# Shaping a nanobody against the sulfur carrier ThiS

ThiS is a small bacterial protein that carries sulfur for thiamine biosynthesis.

Target sequence: MRISVNGETHDVKEQTTIAQLLSELGKNPKFLAVERNRELIPRAKHSDCALEEGDELEIVTLVGGG

Starting nanobody: QVQLQESGGGLVQAGDSLRLSCAASGRINSDSIMGWFRQAPGKEREFVAASVEESHYADSVKGRFTISRNNAKNTVYLQMNSLKPEDTAVYYCVALVEYDDDDDGEETEGLYWGQGTQVTVSS

Predicted starting complex, target first:
Amino acid sequence: MRISVNGETHDVKEQTTIAQLLSELGKNPKFLAVERNRELIPRAKHSDCALEEGDELEIVTLVGGG
Amino acid sequence: QVQLQESGGGLVQAGDSLRLSCAASGRINSDSIMGWFRQAPGKEREFVAASVEESHYADSVKGRFTISRNNAKNTVYLQMNSLKPEDTAVYYCVALVEYDDDDDGEETEGLYWGQGTQVTVSS
């Protein structure tokens, strides 16, 4: 299925959770926030939140790349 | 929950410096992450700097911008030196706060944004 991550198209398997997506992207969840369709999804709920076709994710990373 | 108030923006010339401040009030603690994003007209919001245990910067501002934090005041500062026209943007303060108030089964974190302060750098 296809989702948007920070304005870019991303393909993921059916039933992919936010936690699984972050692992695929190599992100450390401690220093980021995830908004799904403009709603903050707390880190404790990332593993319980399955993505749906057309979901718009904004990953706000508070730690620079280098 | 948390209110963020930016100040210090303005109109300056290339090569000038500005210092932004962001004061936080409400349910915020010294463990929270505070930082700055910016958004230029017609562009996506982008990361600038964050104060965690160590300061972190976007590559485009390294060596020119310095983030600092006063935990006693829950205030973060962005010292912007050697400003360029491409630094023109609305600068947003951001806070990512972890809550340990799980007795009600409510949120364990919050992401808060300031209203933004305009920085305009003319050539």
């Amino acid at each position: 299925m296809r989702i948007s991550v920070n304005g870019e198209t991303h393909d993921v398997k059916e039933q992919t959770t936010i936690a699984q997506l972050l692992s695929e992207l190599g992100k450390n969840p401690k220093f980021l926030a995830v908004e799904r369709n403009r709603e903050l999804i707390p880190r404790a709920k990332h593993s319980d939140c399955a993505l749906e076709e057309g979901d718009e994710l904004e990953i706000v990373t508070l730690v620079g790349g280098g | 929950q948390v209110q963020l108030q930016e100040s210090g923006g303005g109109l300056v010339q290339a090569g000038d410096s500005l210092r932004l401040s962001c004061a936080a009030s409400g349910r915020i603690n010294s463990d929270s992450i505070m930082g700055w994003f910016r958004q230029a007209p017609g562009k996506e919001r982008e990361f600038v700097a964050a104060s965690v245990e160590e300061s972190h910067y976007a590559d485009s501002v390294k060596g020119r911008f310095t983030i600092s934090r006063n935990n006693a005041k829950n205030t973060v500062y962005l010292q912007m030196n050697s400003l360029k026209p491409e630094d023109t943007a609305v600068y947003y303060c951001v806070a990512l706060v972890e809550y340990d108030d799980d007795d009600d089964g409510e949120e364990t974190e919050g992401l808060y944004w300031g209203q933004g302060t305009q920085v305009t750098v003319s050539s």

The site on ThiS combined strand residues (L32, A33, E35, V60, T61), loops (K30 and F31, L40 to P42, L62 to G65) and the helical R43 and A44. The starting nanobody met it with its framework and all three binding loops, CDR1 to CDR3. Residues are numbered sequentially along each chain, without an antibody numbering scheme.

All structures and binding outcomes here were predicted, with no experimental measurements behind them. Each candidate was made from the best design so far, called the working design, and compared with it.

## 1. V52I + E107Y + L111R

In the nanobody, V52 of CDR2 rested against target F31. In CDR3, E107 grazed target P42, while L111 lay across target A33, E35, L40 and V60. The three substitutions were predicted to weaken binding and were dropped.

No reliable bound arrangement emerged. Placing a charged arginine on a mostly nonpolar patch is a plausible cause, though its effect cannot be separated from the other two.

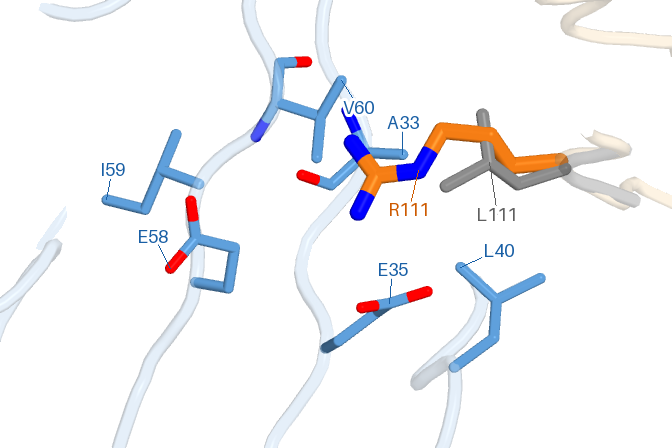
L111R near target A33, E35, L40 and V60, with the candidate laid onto the earlier pose, the old side chain gray, the new one orange and target residues blue. The close-ups each come from a single predicted structure, whose polar contacts are dashed; the text follows the consensus of the predictions, so the two can differ.

## 2. Y57E

Y57 in CDR2 made only glancing contact with target G64. Its replacement by glutamate was predicted to be neutral, so the working design kept tyrosine.

The glutamate had no lasting contact with ThiS, suggesting that the aromatic ring had contributed little.

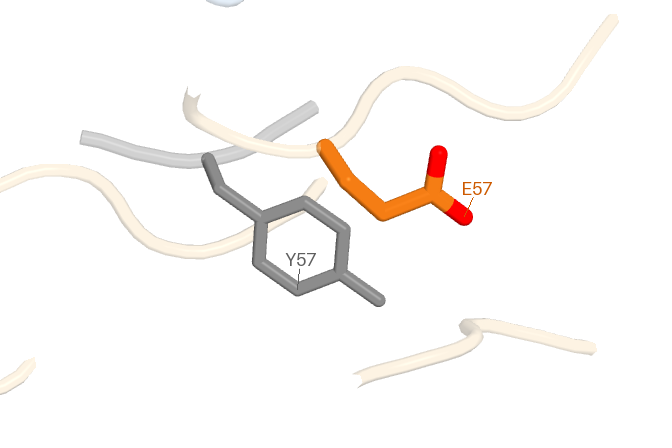
Y57E, with no target residue near enough to be drawn.

## 3. A50Q + E107K

The small A50 of CDR2 sat against target L62, and binder E107 brushed target P42. This pair came out behind in the prediction and was discarded.

The candidate could not be placed on ThiS with confidence. Glutamine may have been too long and polar for the space beside the target leucine, although the charge reversal at 107 could also have mattered.

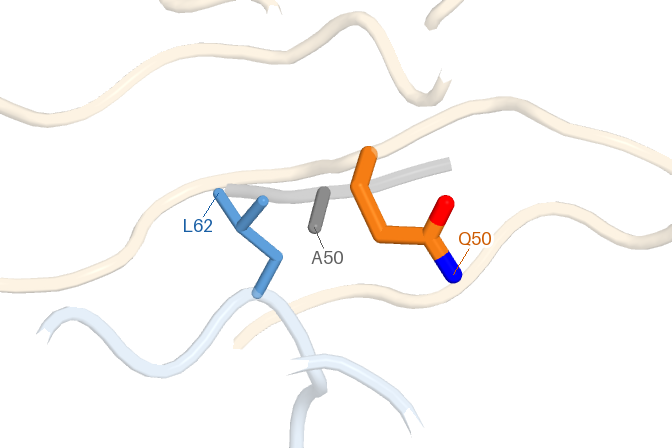
A50Q beside target L62.

## 4. E109Q

E109 in CDR3 lay against target P42, hydrogen-bonded to the backbone of target R43 and formed a salt bridge with that arginine. With glutamine here, predicted affinity increased greatly, and the candidate became the working design.

Q109 gave up the salt bridge but kept the hydrogen bond and fitted against both P42 and R43. Elsewhere, binder L96 reached target A33, binder T108 met target P42, and binder E106 formed a salt bridge with target K45. A neutral amide is less costly to bury than a carboxylate, and it may also have eased repulsion within this very acidic loop.

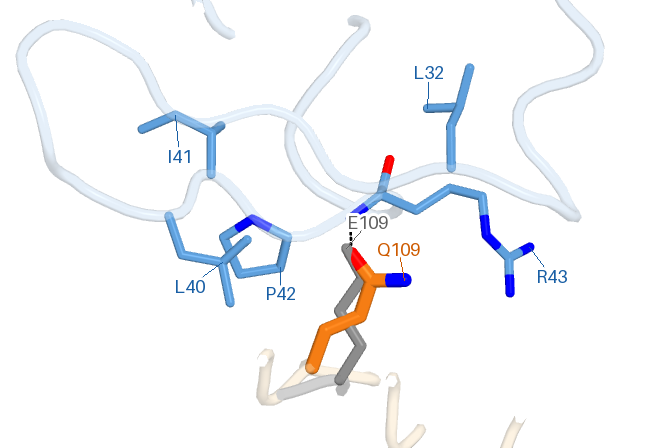
E109Q with target L32 and L40 through R43.

## 5. Q109Y

Tyrosine next replaced binder Q109, which touched target P42 and R43 and bonded to the latter's backbone. The substitution was predicted to be strongly deleterious, and glutamine stayed.

The ring contacted target L40 and P42, but the hydrogen bond disappeared, as did the contact between binder T108 and target P42. Added bulk apparently could not replace a well-placed polar bond.

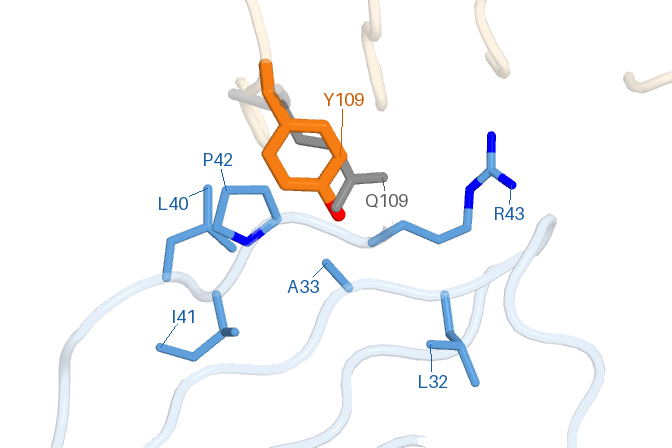
Q109Y with target L32, A33 and L40 through R43.

## 6. L96Y + L111R

Two CDR3 leucines changed together: L96, which touched target L32, A33 and L62, and L111, which touched target A33, L40 and V60. Predicted affinity decreased sharply, so both leucines were retained.

There was no dependable model of the complex. Both substitutions put larger, more polar groups against a hydrophobic surface, and either could have disrupted it.

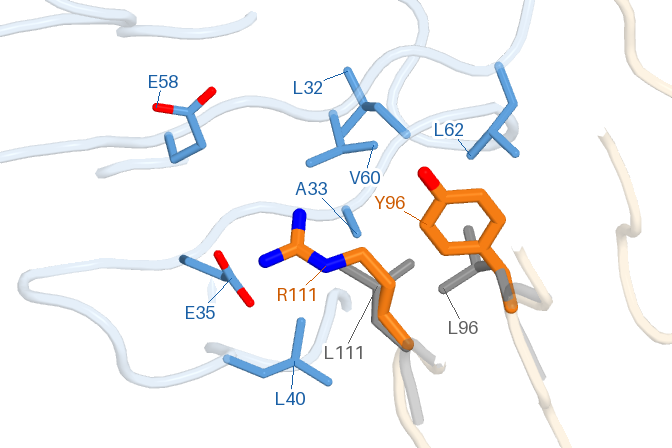
L96Y + L111R laid onto the earlier pose, near target L32, A33, L40, V60 and L62.

## 7. E53S + A58G

Neither E53 nor A58, both in CDR2, had a persistent contact with ThiS. Shrinking them left predicted binding about the same, and neither change was carried forward.

S53 remained free of the target, while G58 skimmed target G64. Binder R45 gained a salt bridge to target E58, and binder T108 lost its contact with target P42. These shifts may have been minor or may have offset each other.

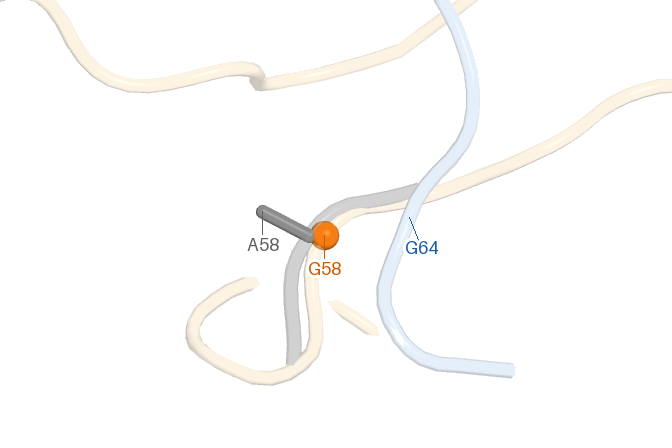
A58G beside target G64.

## 8. V94R

V94, at the base of CDR3, was one of several binder residues gathered around target L62. Arginine in its place was predicted to weaken binding severely and was rejected.

No trustworthy binding geometry was found. As the only substitution, the arginine was responsible, probably because a long, charged side chain could not fit into this nonpolar cluster.

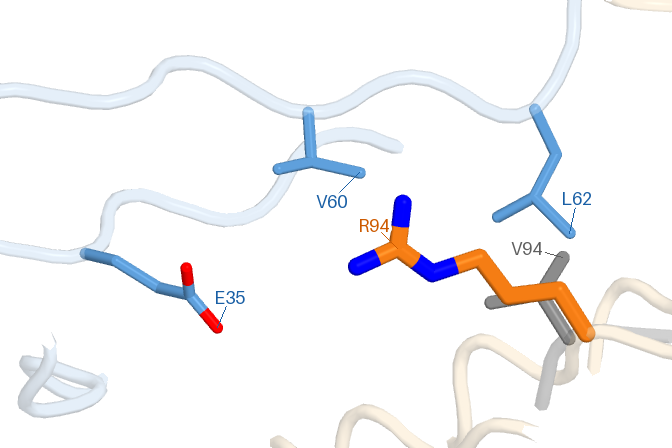
V94R with target E35, V60 and L62.

## 9. E53L + Q109Y

Binder E53 had no regular partner on ThiS, whereas Q109 contacted target P42 and R43, including the backbone hydrogen bond. The combination was expected to hurt binding, and the working design stood.

L53 found no partner either. Y109 lay against target L40, P42 and R43 without the hydrogen bond, and binder L96, E106 and T108 lost their respective contacts with target L32, K45 and P42. The missing bond was again a likely factor, but the contacts do not clearly explain why the setback was smaller than with Q109Y alone.

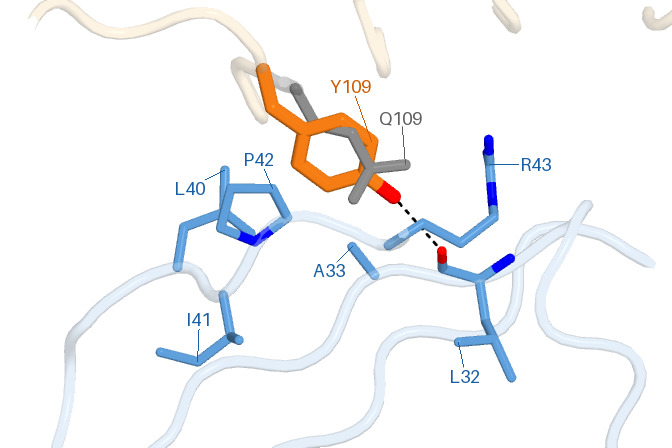
Q109Y among target L32, A33, L40, P42 and R43.

## 10. H56K + Y57H + Q109F

In CDR2, H56 leaned on target V63 and Y57 just reached target G64. In CDR3, Q109 engaged target P42 and R43. This candidate came out far behind in the prediction and was set aside.

Its placement on ThiS was uncertain. Phenylalanine's side chain cannot make glutamine's hydrogen bond, which fits the tyrosine results, but the CDR2 changes may have added to the loss.

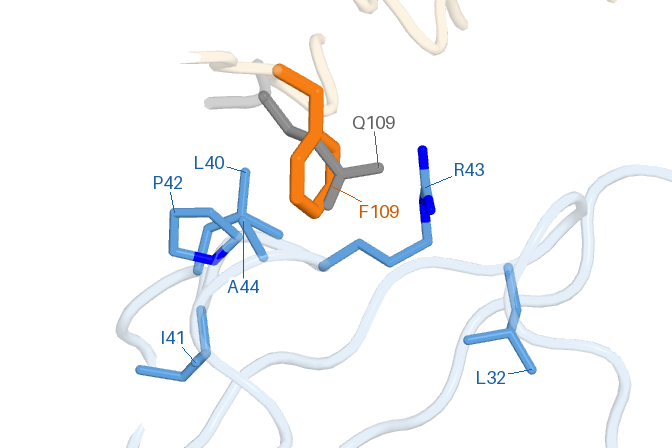
Q109F with target L32 and L40 through A44.

## 11. V52A + D100I

V52 in CDR2 contacted target F31, while D100 in CDR3 had no stable contact with ThiS. The pair was predicted to strengthen binding, and both substitutions entered the working design.

A52 only grazed F31, and I100 did not engage the target, so the contacts offer no clear explanation. Less crowding near F31 or less negative charge in CDR3 might have helped.

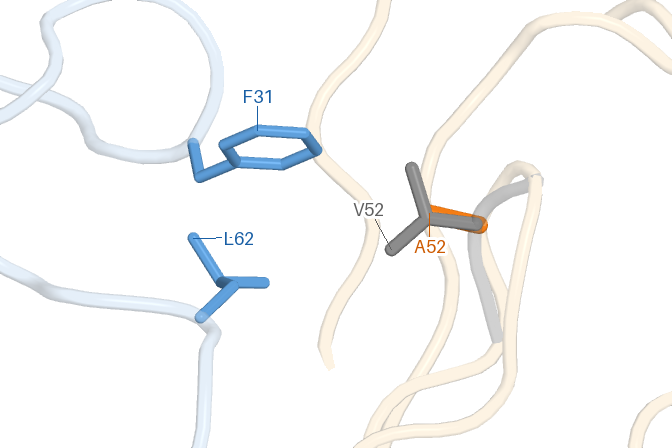
V52A with target F31 and L62.

## 12. E54G + Y99W + E107P

E54 in CDR2 and Y99 in CDR3 made no consistent target contacts, and binder E107 now lightly touched target A44. Together the substitutions were predicted to be beneficial, and all three were carried forward.

P107 settled against A44, while G54 and W99 stayed out of steady contact. Binder E53 gained a contact with target F31, and binder E106 lost its salt bridge to target K45. Proline may have stiffened CDR3 while glycine let CDR2 adjust, but no single substitution can be credited.

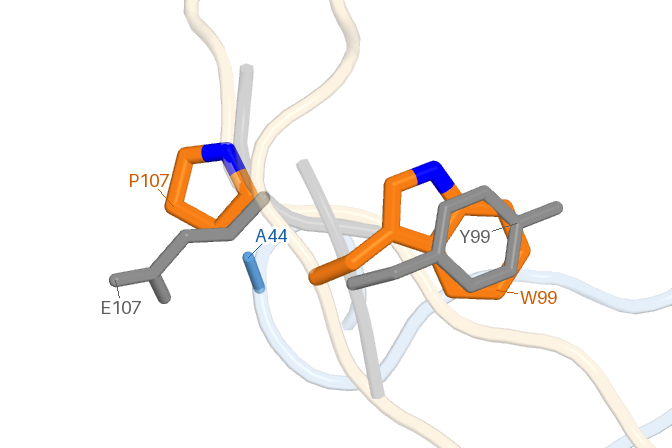
E107P and Y99W, with target A44.

## 13. L111I

Binder L111, now resting on target A33 and V60, was exchanged for its isomer isoleucine. Predicted affinity decreased, and leucine was kept.

I111 touched target A33, L40 and V60, but binder L96 lost contact with target L62. Branching closer to the backbone may have disturbed the neighboring packing, suggesting that shape mattered here as well as hydrophobicity.

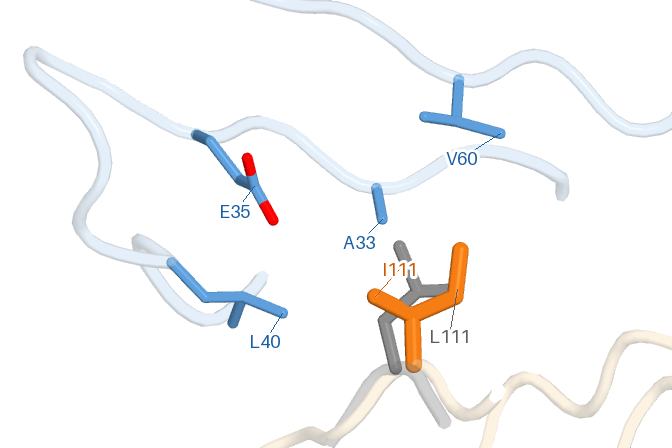
L111I with target A33, E35, L40 and V60.

## 14. I33F

I33 in CDR1 spanned target F31 and L62. Phenylalanine at this position was expected to hurt binding considerably and was not adopted.

F33 touched target L62 and V63 but no longer F31. Binder F37, A52 and L96 also lost their respective contacts with target V60, F31 and L32. Such widespread losses suggest that the larger ring pushed the two surfaces out of register.

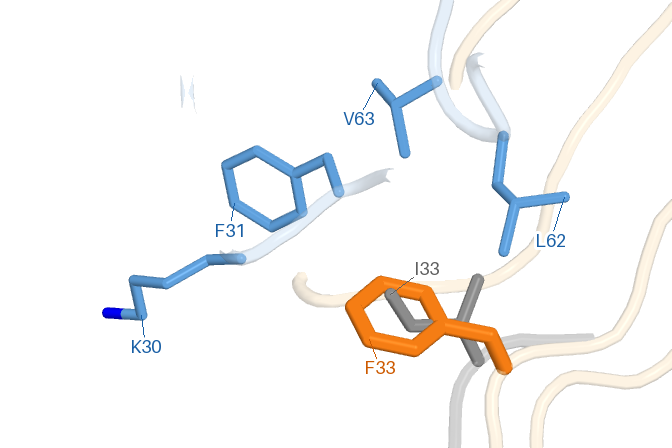
I33F with target K30, F31, L62 and V63.

## 15. L96F

L96 in CDR3 sat against target L32 and L62. Changing it to phenylalanine was predicted to weaken binding greatly, leaving the working design unchanged.

F96 kept both contacts and added target A33, so the contacts alone do not account for the result. A rigid ring may have fitted poorly here, which would also agree with the earlier candidate containing L96Y.

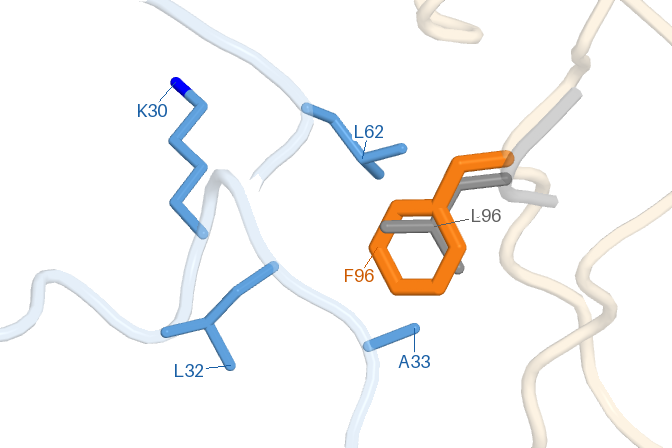
L96F with target K30, L32, A33 and L62.

## 16. P107E + G110R

In CDR3, P107 lay against target A44 and G110 made faint contact with target L40. The pair was predicted to be highly deleterious and was dropped.

E107 still met A44, R110 still only brushed L40, and binder E106 regained its salt bridge with target K45. These contacts do not explain the decline. Proline and glycine both have unusual backbone preferences, so replacing them may have destabilized the loop's bound shape.

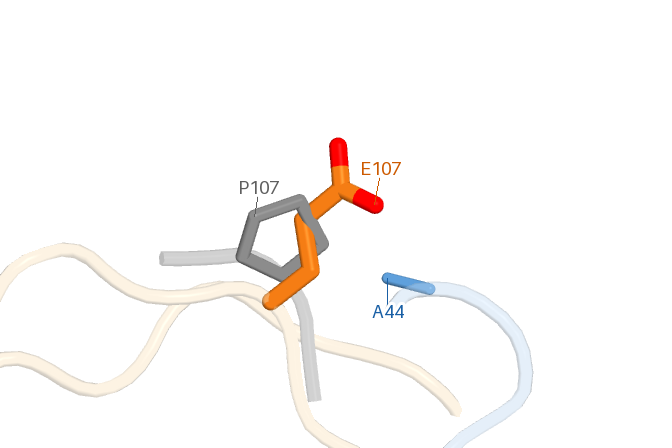
P107E beside target A44.

## The final design

The best design was candidate 12, carrying V52A + E54G + Y99W + D100I + E107P + E109Q. It came out far ahead of the starting nanobody in the prediction, with moderate confidence in its modelled interface.

Final nanobody: QVQLQESGGGLVQAGDSLRLSCAASGRINSDSIMGWFRQAPGKEREFVAASAEGSHYADSVKGRFTISRNNAKNTVYLQMNSLKPEDTAVYYCVALVEWIDDDDGEPTQGLYWGQGTQVTVSS

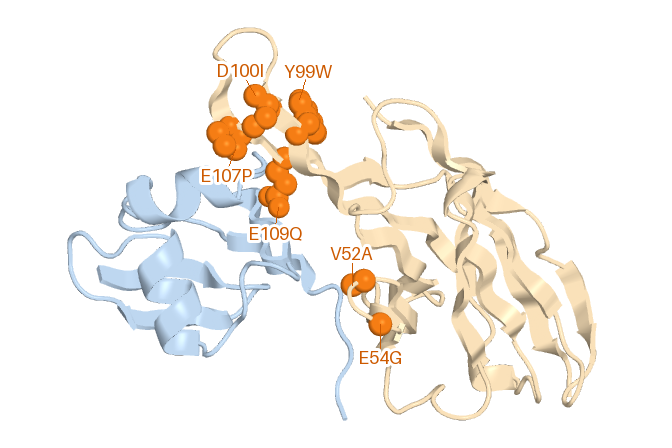
The whole final complex, with ThiS pale blue, the nanobody pale orange and side chains that differ from the start as orange spheres.

## What ThiS wants from a binder

The predictions favored a closely fitted hydrophobic surface around target L62, supplied by binder I33, F37, F47, V94 and L96. Binder F37, L111 and W113 covered target V60, H56 met target V63, and A52 met target F31. Positions 33, 94, 96 and 111 did best with their original aliphatic side chains.

Beside this core, the clearest preference was for glutamine at binder 109, a neutral side chain able to hydrogen-bond to the backbone of target R43. Binder E98 and E53 formed salt bridges with target R43 and K30, respectively. Alanine at 52 and proline at 107, the latter against target A44, were favored only as parts of combinations.

The predictions argued against aromatic rings at binder 33, 96 and 109, arginine at 94 and isoleucine at 111. Arginine at 110 or 111 and glutamine at 50 were also suspect, though never tested alone. Overall, they favored preserving the fit of the core and the backbone hydrogen bond over adding bulk or charge at the interface.